A helical minibinder against Apolipoprotein D, substitution by substitution

The surface that this binder covered on Apolipoprotein D from Labrus bergylta was made mostly of loops rich in phenylalanine and other nonpolar residues, together with neighboring strands and the start of the chain. The binder had 70 residues and lay against it with two helices.

Target sequence: SFYFLDLCPKAAVQENFDAARYLGKWYDIQRLPHSFQKGECCTATYSLKSPGVIGVMNQELLADGTINSISGSAWAKDASEPAKLLVSFFEFSPPASYWVLSTDYDNYSLVYSCTDLGVAHVEFAWIMSRQPTLSEETLEDLHSTLMSIGVKVEKLLTTNQDPALCSAM

Starting binder: NRELRELYIRIRRQLFRDFGEKMREYKEFLRKSKGNKKAFEFAKRRIAYMKREFRELMREFEEDFERALR

Every structure and outcome here was computed rather than measured, with each effect judged by comparing how the predicted interfaces scored. Each mutant was built on the baseline, the best design up to that point, and compared with it. Substitutions are always in the binder.

The first mutant changed Gln14 to Ile and Arg52 to Glu, two residues without a lasting hold on the target. It came out level in the prediction and was not kept. Neither new side chain found a steady partner, which probably explains the tie.

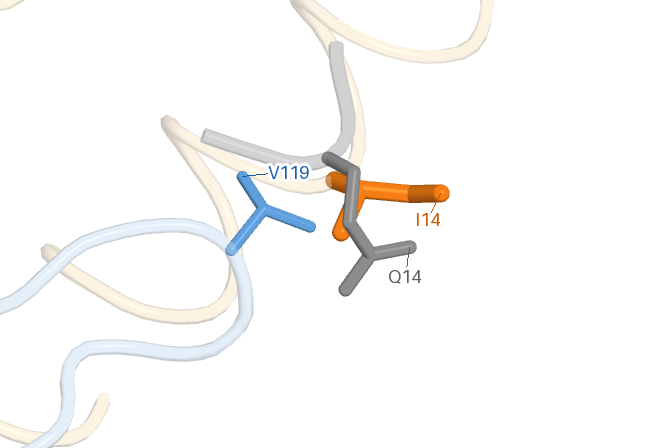
Gln14 to Ile near the target's Val119, with the old side chain in gray, the new one in orange and target residues in blue. Only one of the repeated predictions is pictured each time, with dashes for its possible hydrogen bonds; the text counts only contacts that most of the models share.

Leu15 to Ile was paired with Lys32 to Leu. The original residues rested on the target's Val119 and Phe92, respectively. The score hardly moved, and the baseline stayed. Both replacements kept those partners, suggesting that a nonpolar chain could do the packing work of the lysine's hydrocarbon stem.

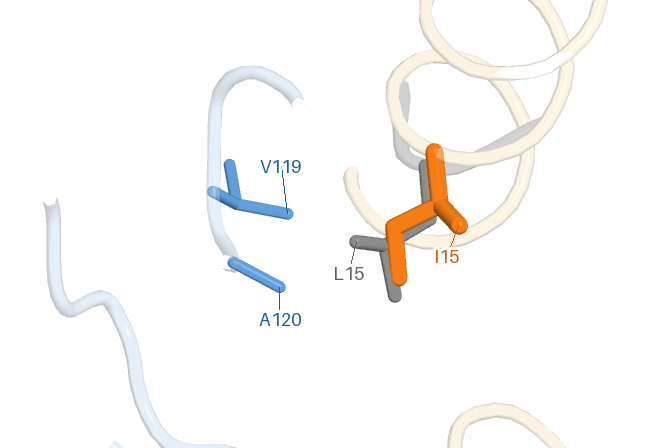
Leu15 to Ile beside the target's Val119 and Ala120.

Phe29 to Leu altered a first-helix residue that lay against the target's Phe90, Phe92 and Ser93. This mutant was disfavored by the calculation, which could no longer place the binder reliably. Leucine is also hydrophobic, so the aromatic loop apparently needed the size or flat face of the ring.

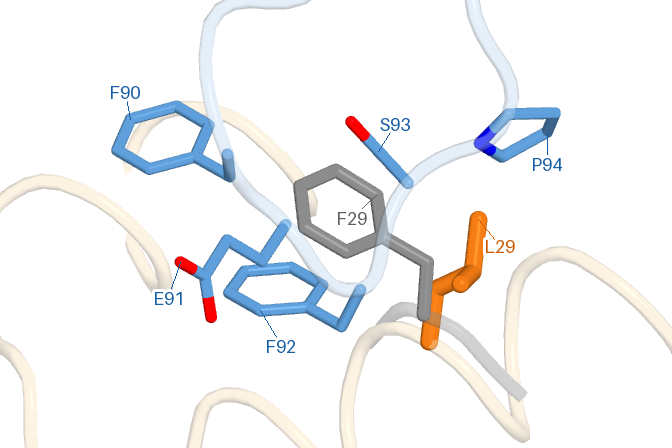
Phe29 to Leu at the target loop running from Phe90 to Pro94.

Another mutant combined Leu7 to Gln, Lys22 to Arg, Leu57 to Arg and Glu60 to Ile. Lys22 had touched the target's Leu117 and Leu57 its Ala120, while the other two had no regular partner. Predicted affinity was essentially unchanged, and none was adopted. Arg22 hydrogen bonded to the target's Asp116 backbone and Arg57 added its Val119, but binder residues Asp18 and Phe42 each lost a contact, so gains and losses may have canceled.

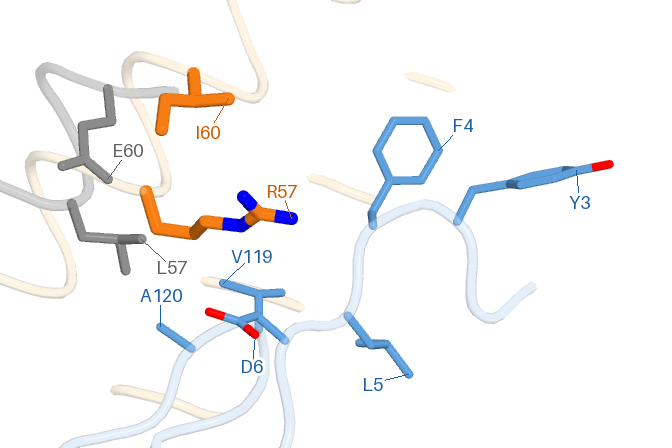
Leu57 to Arg and Glu60 to Ile, with target residues Tyr3 to Asp6, Val119 and Ala120.

Asp18 to Ile, Phe29 to Tyr, Asn36 to Glu and Lys38 to Gln came next. Asp18 had leaned on the target's Leu117, the other three met its Phe90 to varying degrees, and Lys38 also hydrogen bonded to its Ser69 backbone. The mutant came out behind in the prediction. With no trustworthy binding arrangement and four simultaneous changes, the cause could not be assigned.

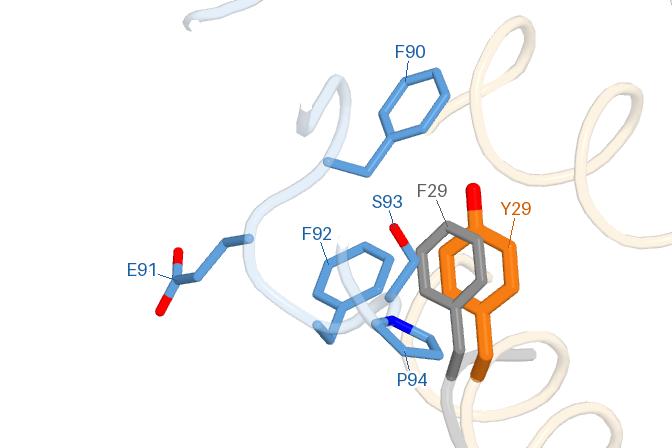
Phe29 to Tyr alongside the target's Phe90, Phe92 and Ser93.

Phe29 to Tyr, at the same aromatic loop, was then combined with Leu7 to Ile, a position without steady target contact. The pair was inferior by the score, and the placement was again uncertain. Since position 7 had tolerated glutamine, the tyrosine was the likelier cause, perhaps because its hydroxyl was hard to accommodate against the loop.

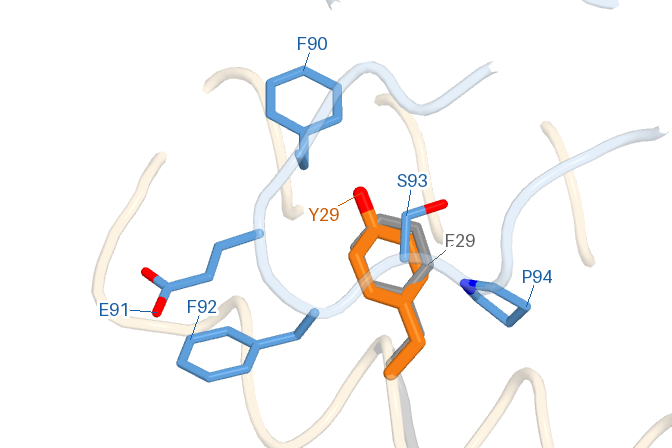
Phe29 to Tyr facing target residues Phe90 to Pro94.

The next mutant carried Ile11 to Tyr, Phe42 to Tyr, Arg52 to Glu and Phe61 to Val. On the target, Ile11 had touched Phe4, Phe42 had sat among Phe36, Ile70 and Phe90, and Phe61 had grazed Tyr3, while Arg52 was free. Predicted affinity increased, and this became the baseline. Tyr11 hydrogen bonded to the target backbone at Leu5 and Val119, Tyr42 lay against Ile70, Phe89 and Phe90, Val61 met Leu5, and Glu52 brushed Ser35. The new hydrogen bonds and packing plausibly helped, though no single substitution could be credited.

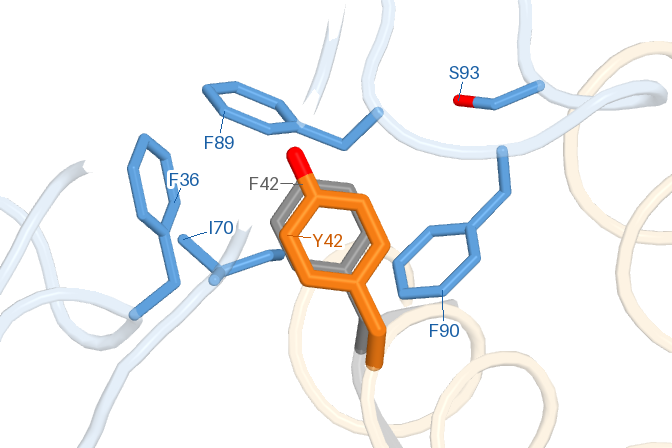
Phe42 to Tyr among the target's Phe36, Ile70, Phe89, Phe90 and Ser93.

Glu53 to Asp shortened a side chain that only skimmed the target's Pro33 and Val122. The calculation had no real preference, so Glu53 remained. Aspartate kept the charge and made similarly faint contacts, with the target's His34, Val122 and Phe124.

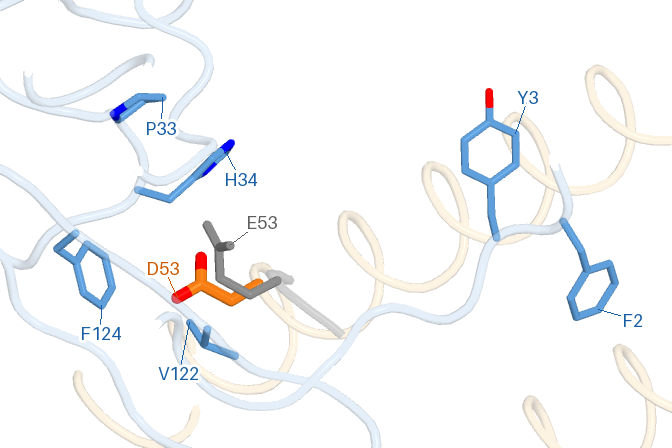
Glu53 to Asp near the target's Pro33, His34, Val122 and Phe124.

Glu25 to Tyr, Phe29 to Tyr, Lys38 to Tyr and Tyr42 to Met were made together. Glu25 had been in slight contact with the target's Pro94, and the other three all pressed on its Phe90. This mutant fell far behind in the prediction and had no dependable placement. Reworking so much around one target ring probably disrupted that patch.

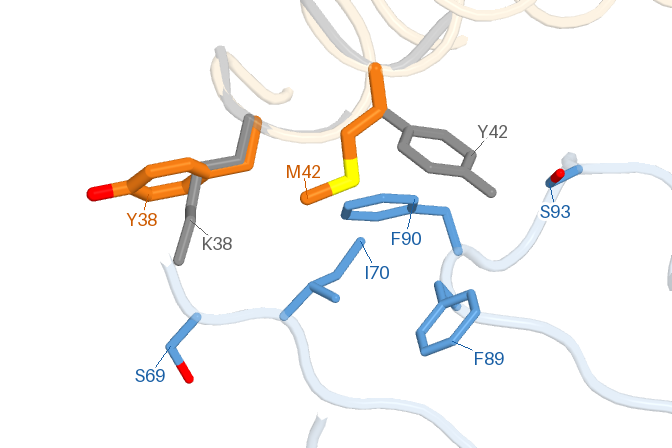
Tyr42 to Met and Lys38 to Tyr near the target's Ile70, Phe89 and Phe90, with the mutant overlaid on the baseline's pose.

Tyr42 to Leu was tested alone, at the residue covering the target's Ile70, Phe89 and Phe90. Predicted affinity decreased sharply, and no convincing complex formed. Phenylalanine and tyrosine had both fitted here while the leucine and methionine mutants had not, which pointed to a need for an aromatic ring.

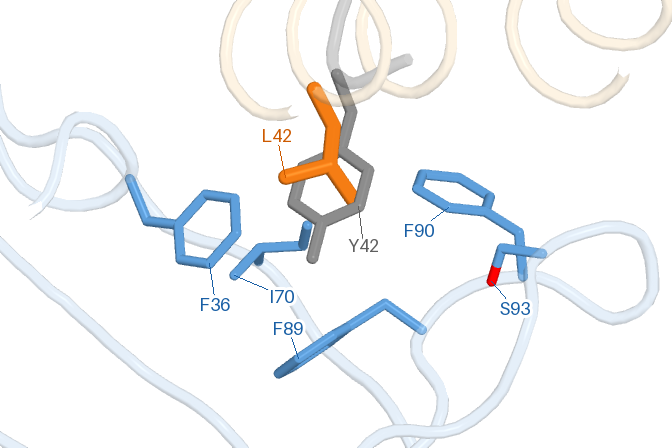
Tyr42 to Leu with the target's Phe36, Ile70, Phe89 and Phe90.

Leu15 to Val, Tyr49 to Lys and Glu52 to Gln followed. Leu15 had rested on the target's Val119, Tyr49 had spanned its His34, Ser35 and Phe36, and Glu52 had brushed Ser35. The set was expected to hurt and was dropped. Val15 scarcely reached its partner, Lys49 kept only Ser35, Gln52 made no lasting contact, and the binder's Arg45 lost its hydrogen bond to the target's Phe36 backbone. Thinner contact in several places likely added up.

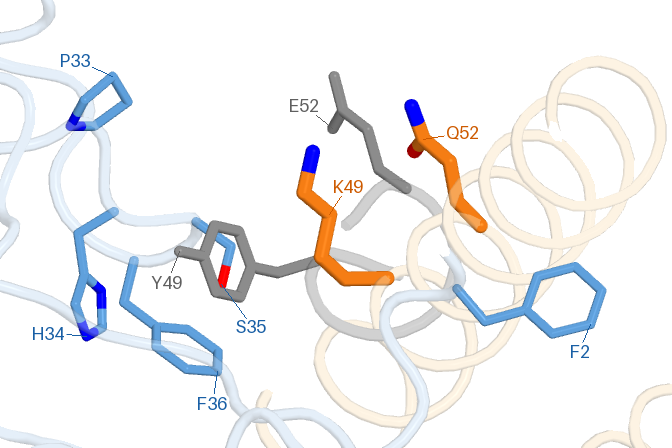
Tyr49 to Lys and Glu52 to Gln by the target's Pro33, His34, Ser35 and Phe36.

Glu53 to Arg and Asp64 to Trp replaced two acidic residues, the former lightly touching the target's Pro33 and Val122, the latter its Leu5. The calculation disfavored the pair. Arg53 settled on the target's Val122, but Trp64 merely grazed Phe4, and the binder's Tyr11 lost its hydrogen bond to Leu5. The added bulk seemed to buy little, and either substitution could have been responsible.

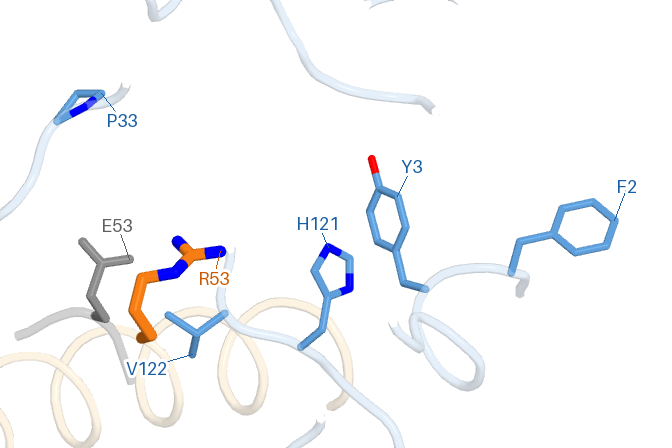
Glu53 to Arg near the target's Pro33, His121 and Val122.

Then came Asp18 to Asn, Phe19 to Asn and Tyr49 to Ala. Asp18 had contacted the target's Leu117 and bonded to its Val119 backbone, Phe19 had no steady partner, and Tyr49 covered target residues His34 to Phe36. This mutant came out ahead in the prediction and became the baseline. Asn18 hydrogen bonded to the target's Leu117 backbone, which suits an amide able to donate to a carbonyl, and the binder's Tyr26 gained a backbone bond to Pro94. Asn19 and Ala49 made only light contact, and Tyr11 lost both its hydrogen bonds. The binder may have settled differently, and the ring at 49 was evidently dispensable in this combination.

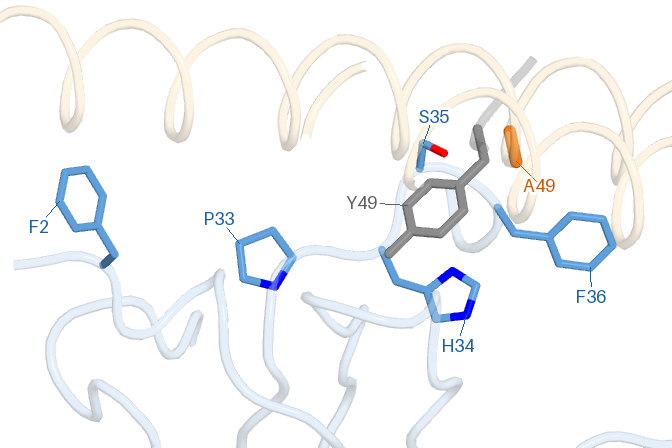
Tyr49 to Ala beside target residues Pro33 to Phe36.

A further mutant had Tyr26 to Arg, Glu52 to Pro, Phe54 to Tyr and Val61 to Ile. The old residues met the target's Pro94, Ser35 (faintly), Leu117 and Leu5, in that order. It was much inferior by the score, with no reliable fit to the target. A proline within the second helix and removal of the Tyr26 hydrogen bond were both plausible causes.

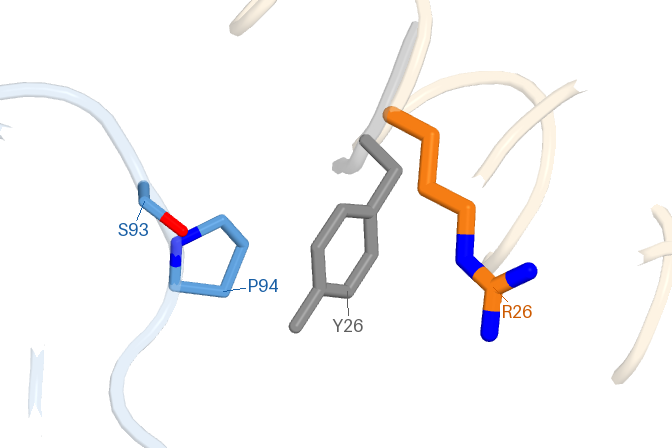
Tyr26 to Arg near the target's Ser93 and Pro94, with the mutant overlaid on the baseline's pose.

Glu25 to Met, Phe29 to Met and Ala39 to Leu involved residues facing the target loop from Phe90 to Pro94. Glu25 skimmed Pro94, Phe29 lay along the loop and Ala39 sat against Phe90. The calculation strongly disfavored them. The binder moved to a different position, with Met25 on the target's Glu40, Leu62, Ala63 and Leu165, Met29 hardly engaged and Leu39 free. Losing the ring at 29, or crowding at 39, may have dislodged it.

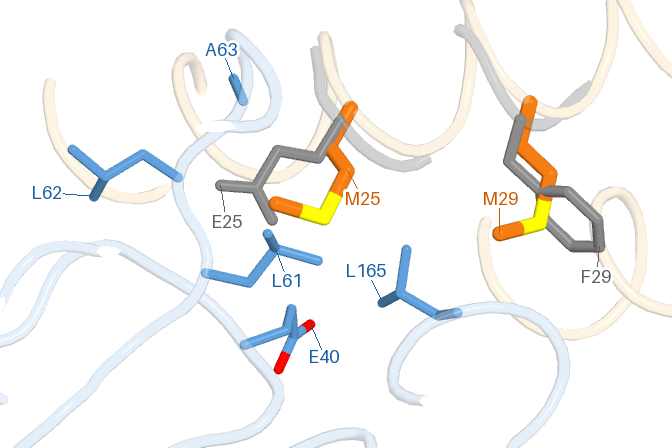
Phe29 to Met and Glu25 to Met near the target's Glu40, Leu62, Ala63 and Leu165, with the baseline binder overlaid on the mutant's pose.

Asp64 to Glu lengthened a residue that by then rested on the target's Phe2. The mutant was superior by the score and was carried forward. Glu64 lay against the target's Phe4, so the extra methylene may have improved its reach along this nonpolar segment without altering the charge.

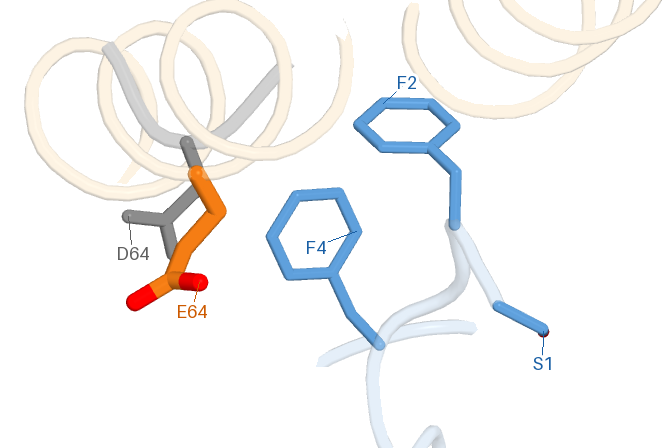
Asp64 to Glu with the target's Ser1, Phe2 and Phe4.

Glu21 to Arg reversed a charge at a position clear of the target. Predicted affinity stayed about the same, and the baseline was retained. Arg21 found no partner either, although the binder's Phe65 shifted from the target's Phe2 to Phe4.

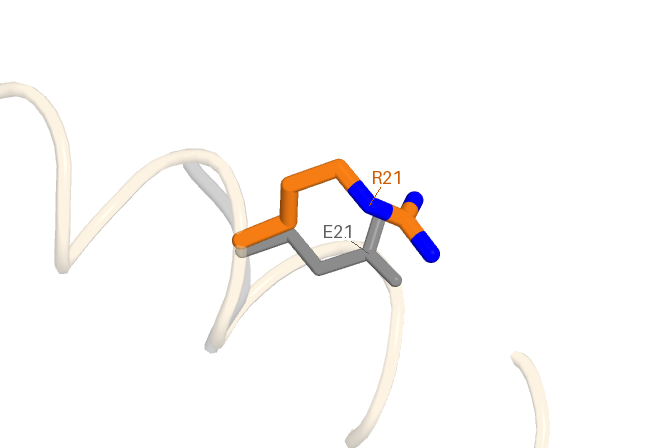
Glu21 to Arg, with no target residue close enough to be drawn.

Ala68 to Leu enlarged a residue touching the target's Phe2. It was expected neither to help nor to hurt, and was left out. The leucine only brushed the target's Tyr3, so its size apparently added no useful packing.

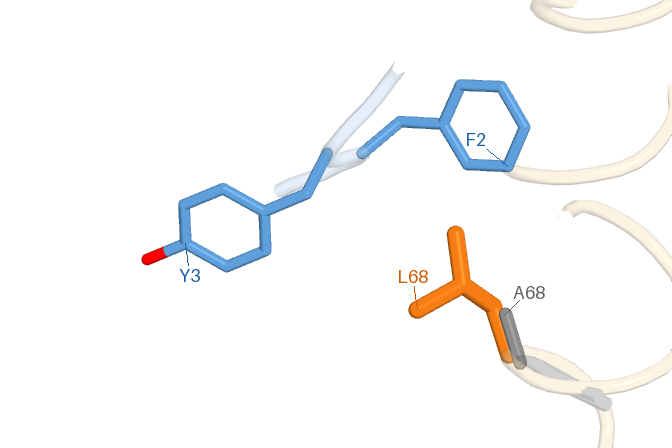
Ala68 to Leu near the target's Phe2 and Tyr3.

Tyr8 to Gln was combined with Gln14 to Ile. Tyr8 had no steady contact, while Gln14 now grazed the target's Leu117, Gly118 and Val119. The calculation favored the pair, and both were kept. Gln8 remained free, but Ile14 packed against the target's Gly118 and Val119, making hydrophobic contact the likelier explanation. Ile14 had found no partner in the first mutant, so its value probably depended on the intervening changes.

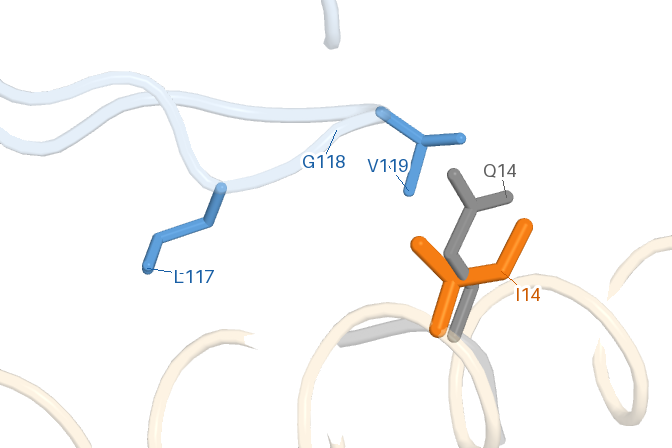
Gln14 to Ile by the target's Leu117, Gly118 and Val119.

That mutant was the best design overall, far ahead of the starting binder in the prediction and with a confidently modelled interface.

Final binder: NRELRELQIRYRRILFRNNGEKMREYKEFLRKSKGNKKAFEYAKRRIAAMKEEFRELMREVEEEFERALR

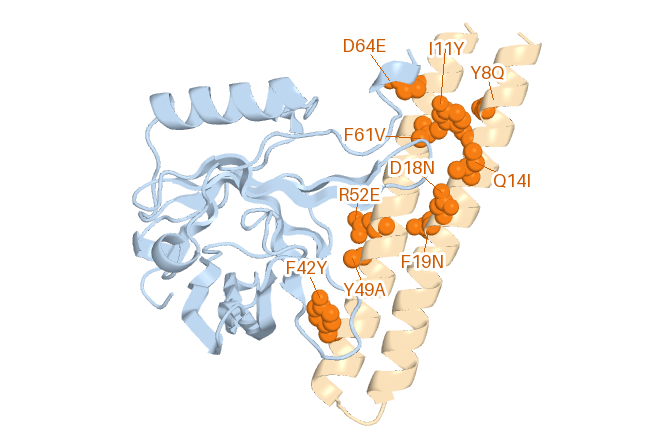
The final complex, with the target in pale blue, the binder in pale orange and side chains that differ from the start as orange spheres.

What the predictions favored most clearly was aromatic packing on the target's Phe89 to Pro94 loop, with phenylalanine at binder position 29 and tyrosine or phenylalanine at 42. Ala39 and Tyr26 flanked those rings. At the target's Leu117 to Ala120 loop, the favored design used nonpolar packing from Tyr11, Ile14, Leu15, Phe54 and Leu57, plus a backbone hydrogen bond from Asn18.

Val61 and Glu64 covered the start of the target chain, where larger residues at 64 and 68 brought no predicted gain. In the final model, Arg45 hydrogen bonded to the target's Phe36 backbone and Glu52 to its Ser35, while Glu60 formed a salt bridge with its Lys155, though none of these bonds was tested in isolation.

The calculations argued against replacing Phe29, even with tyrosine, and against aliphatic residues at 42. On weaker evidence from combined substitutions, they also discouraged valine at 15, lysine at 49 and proline within the second helix.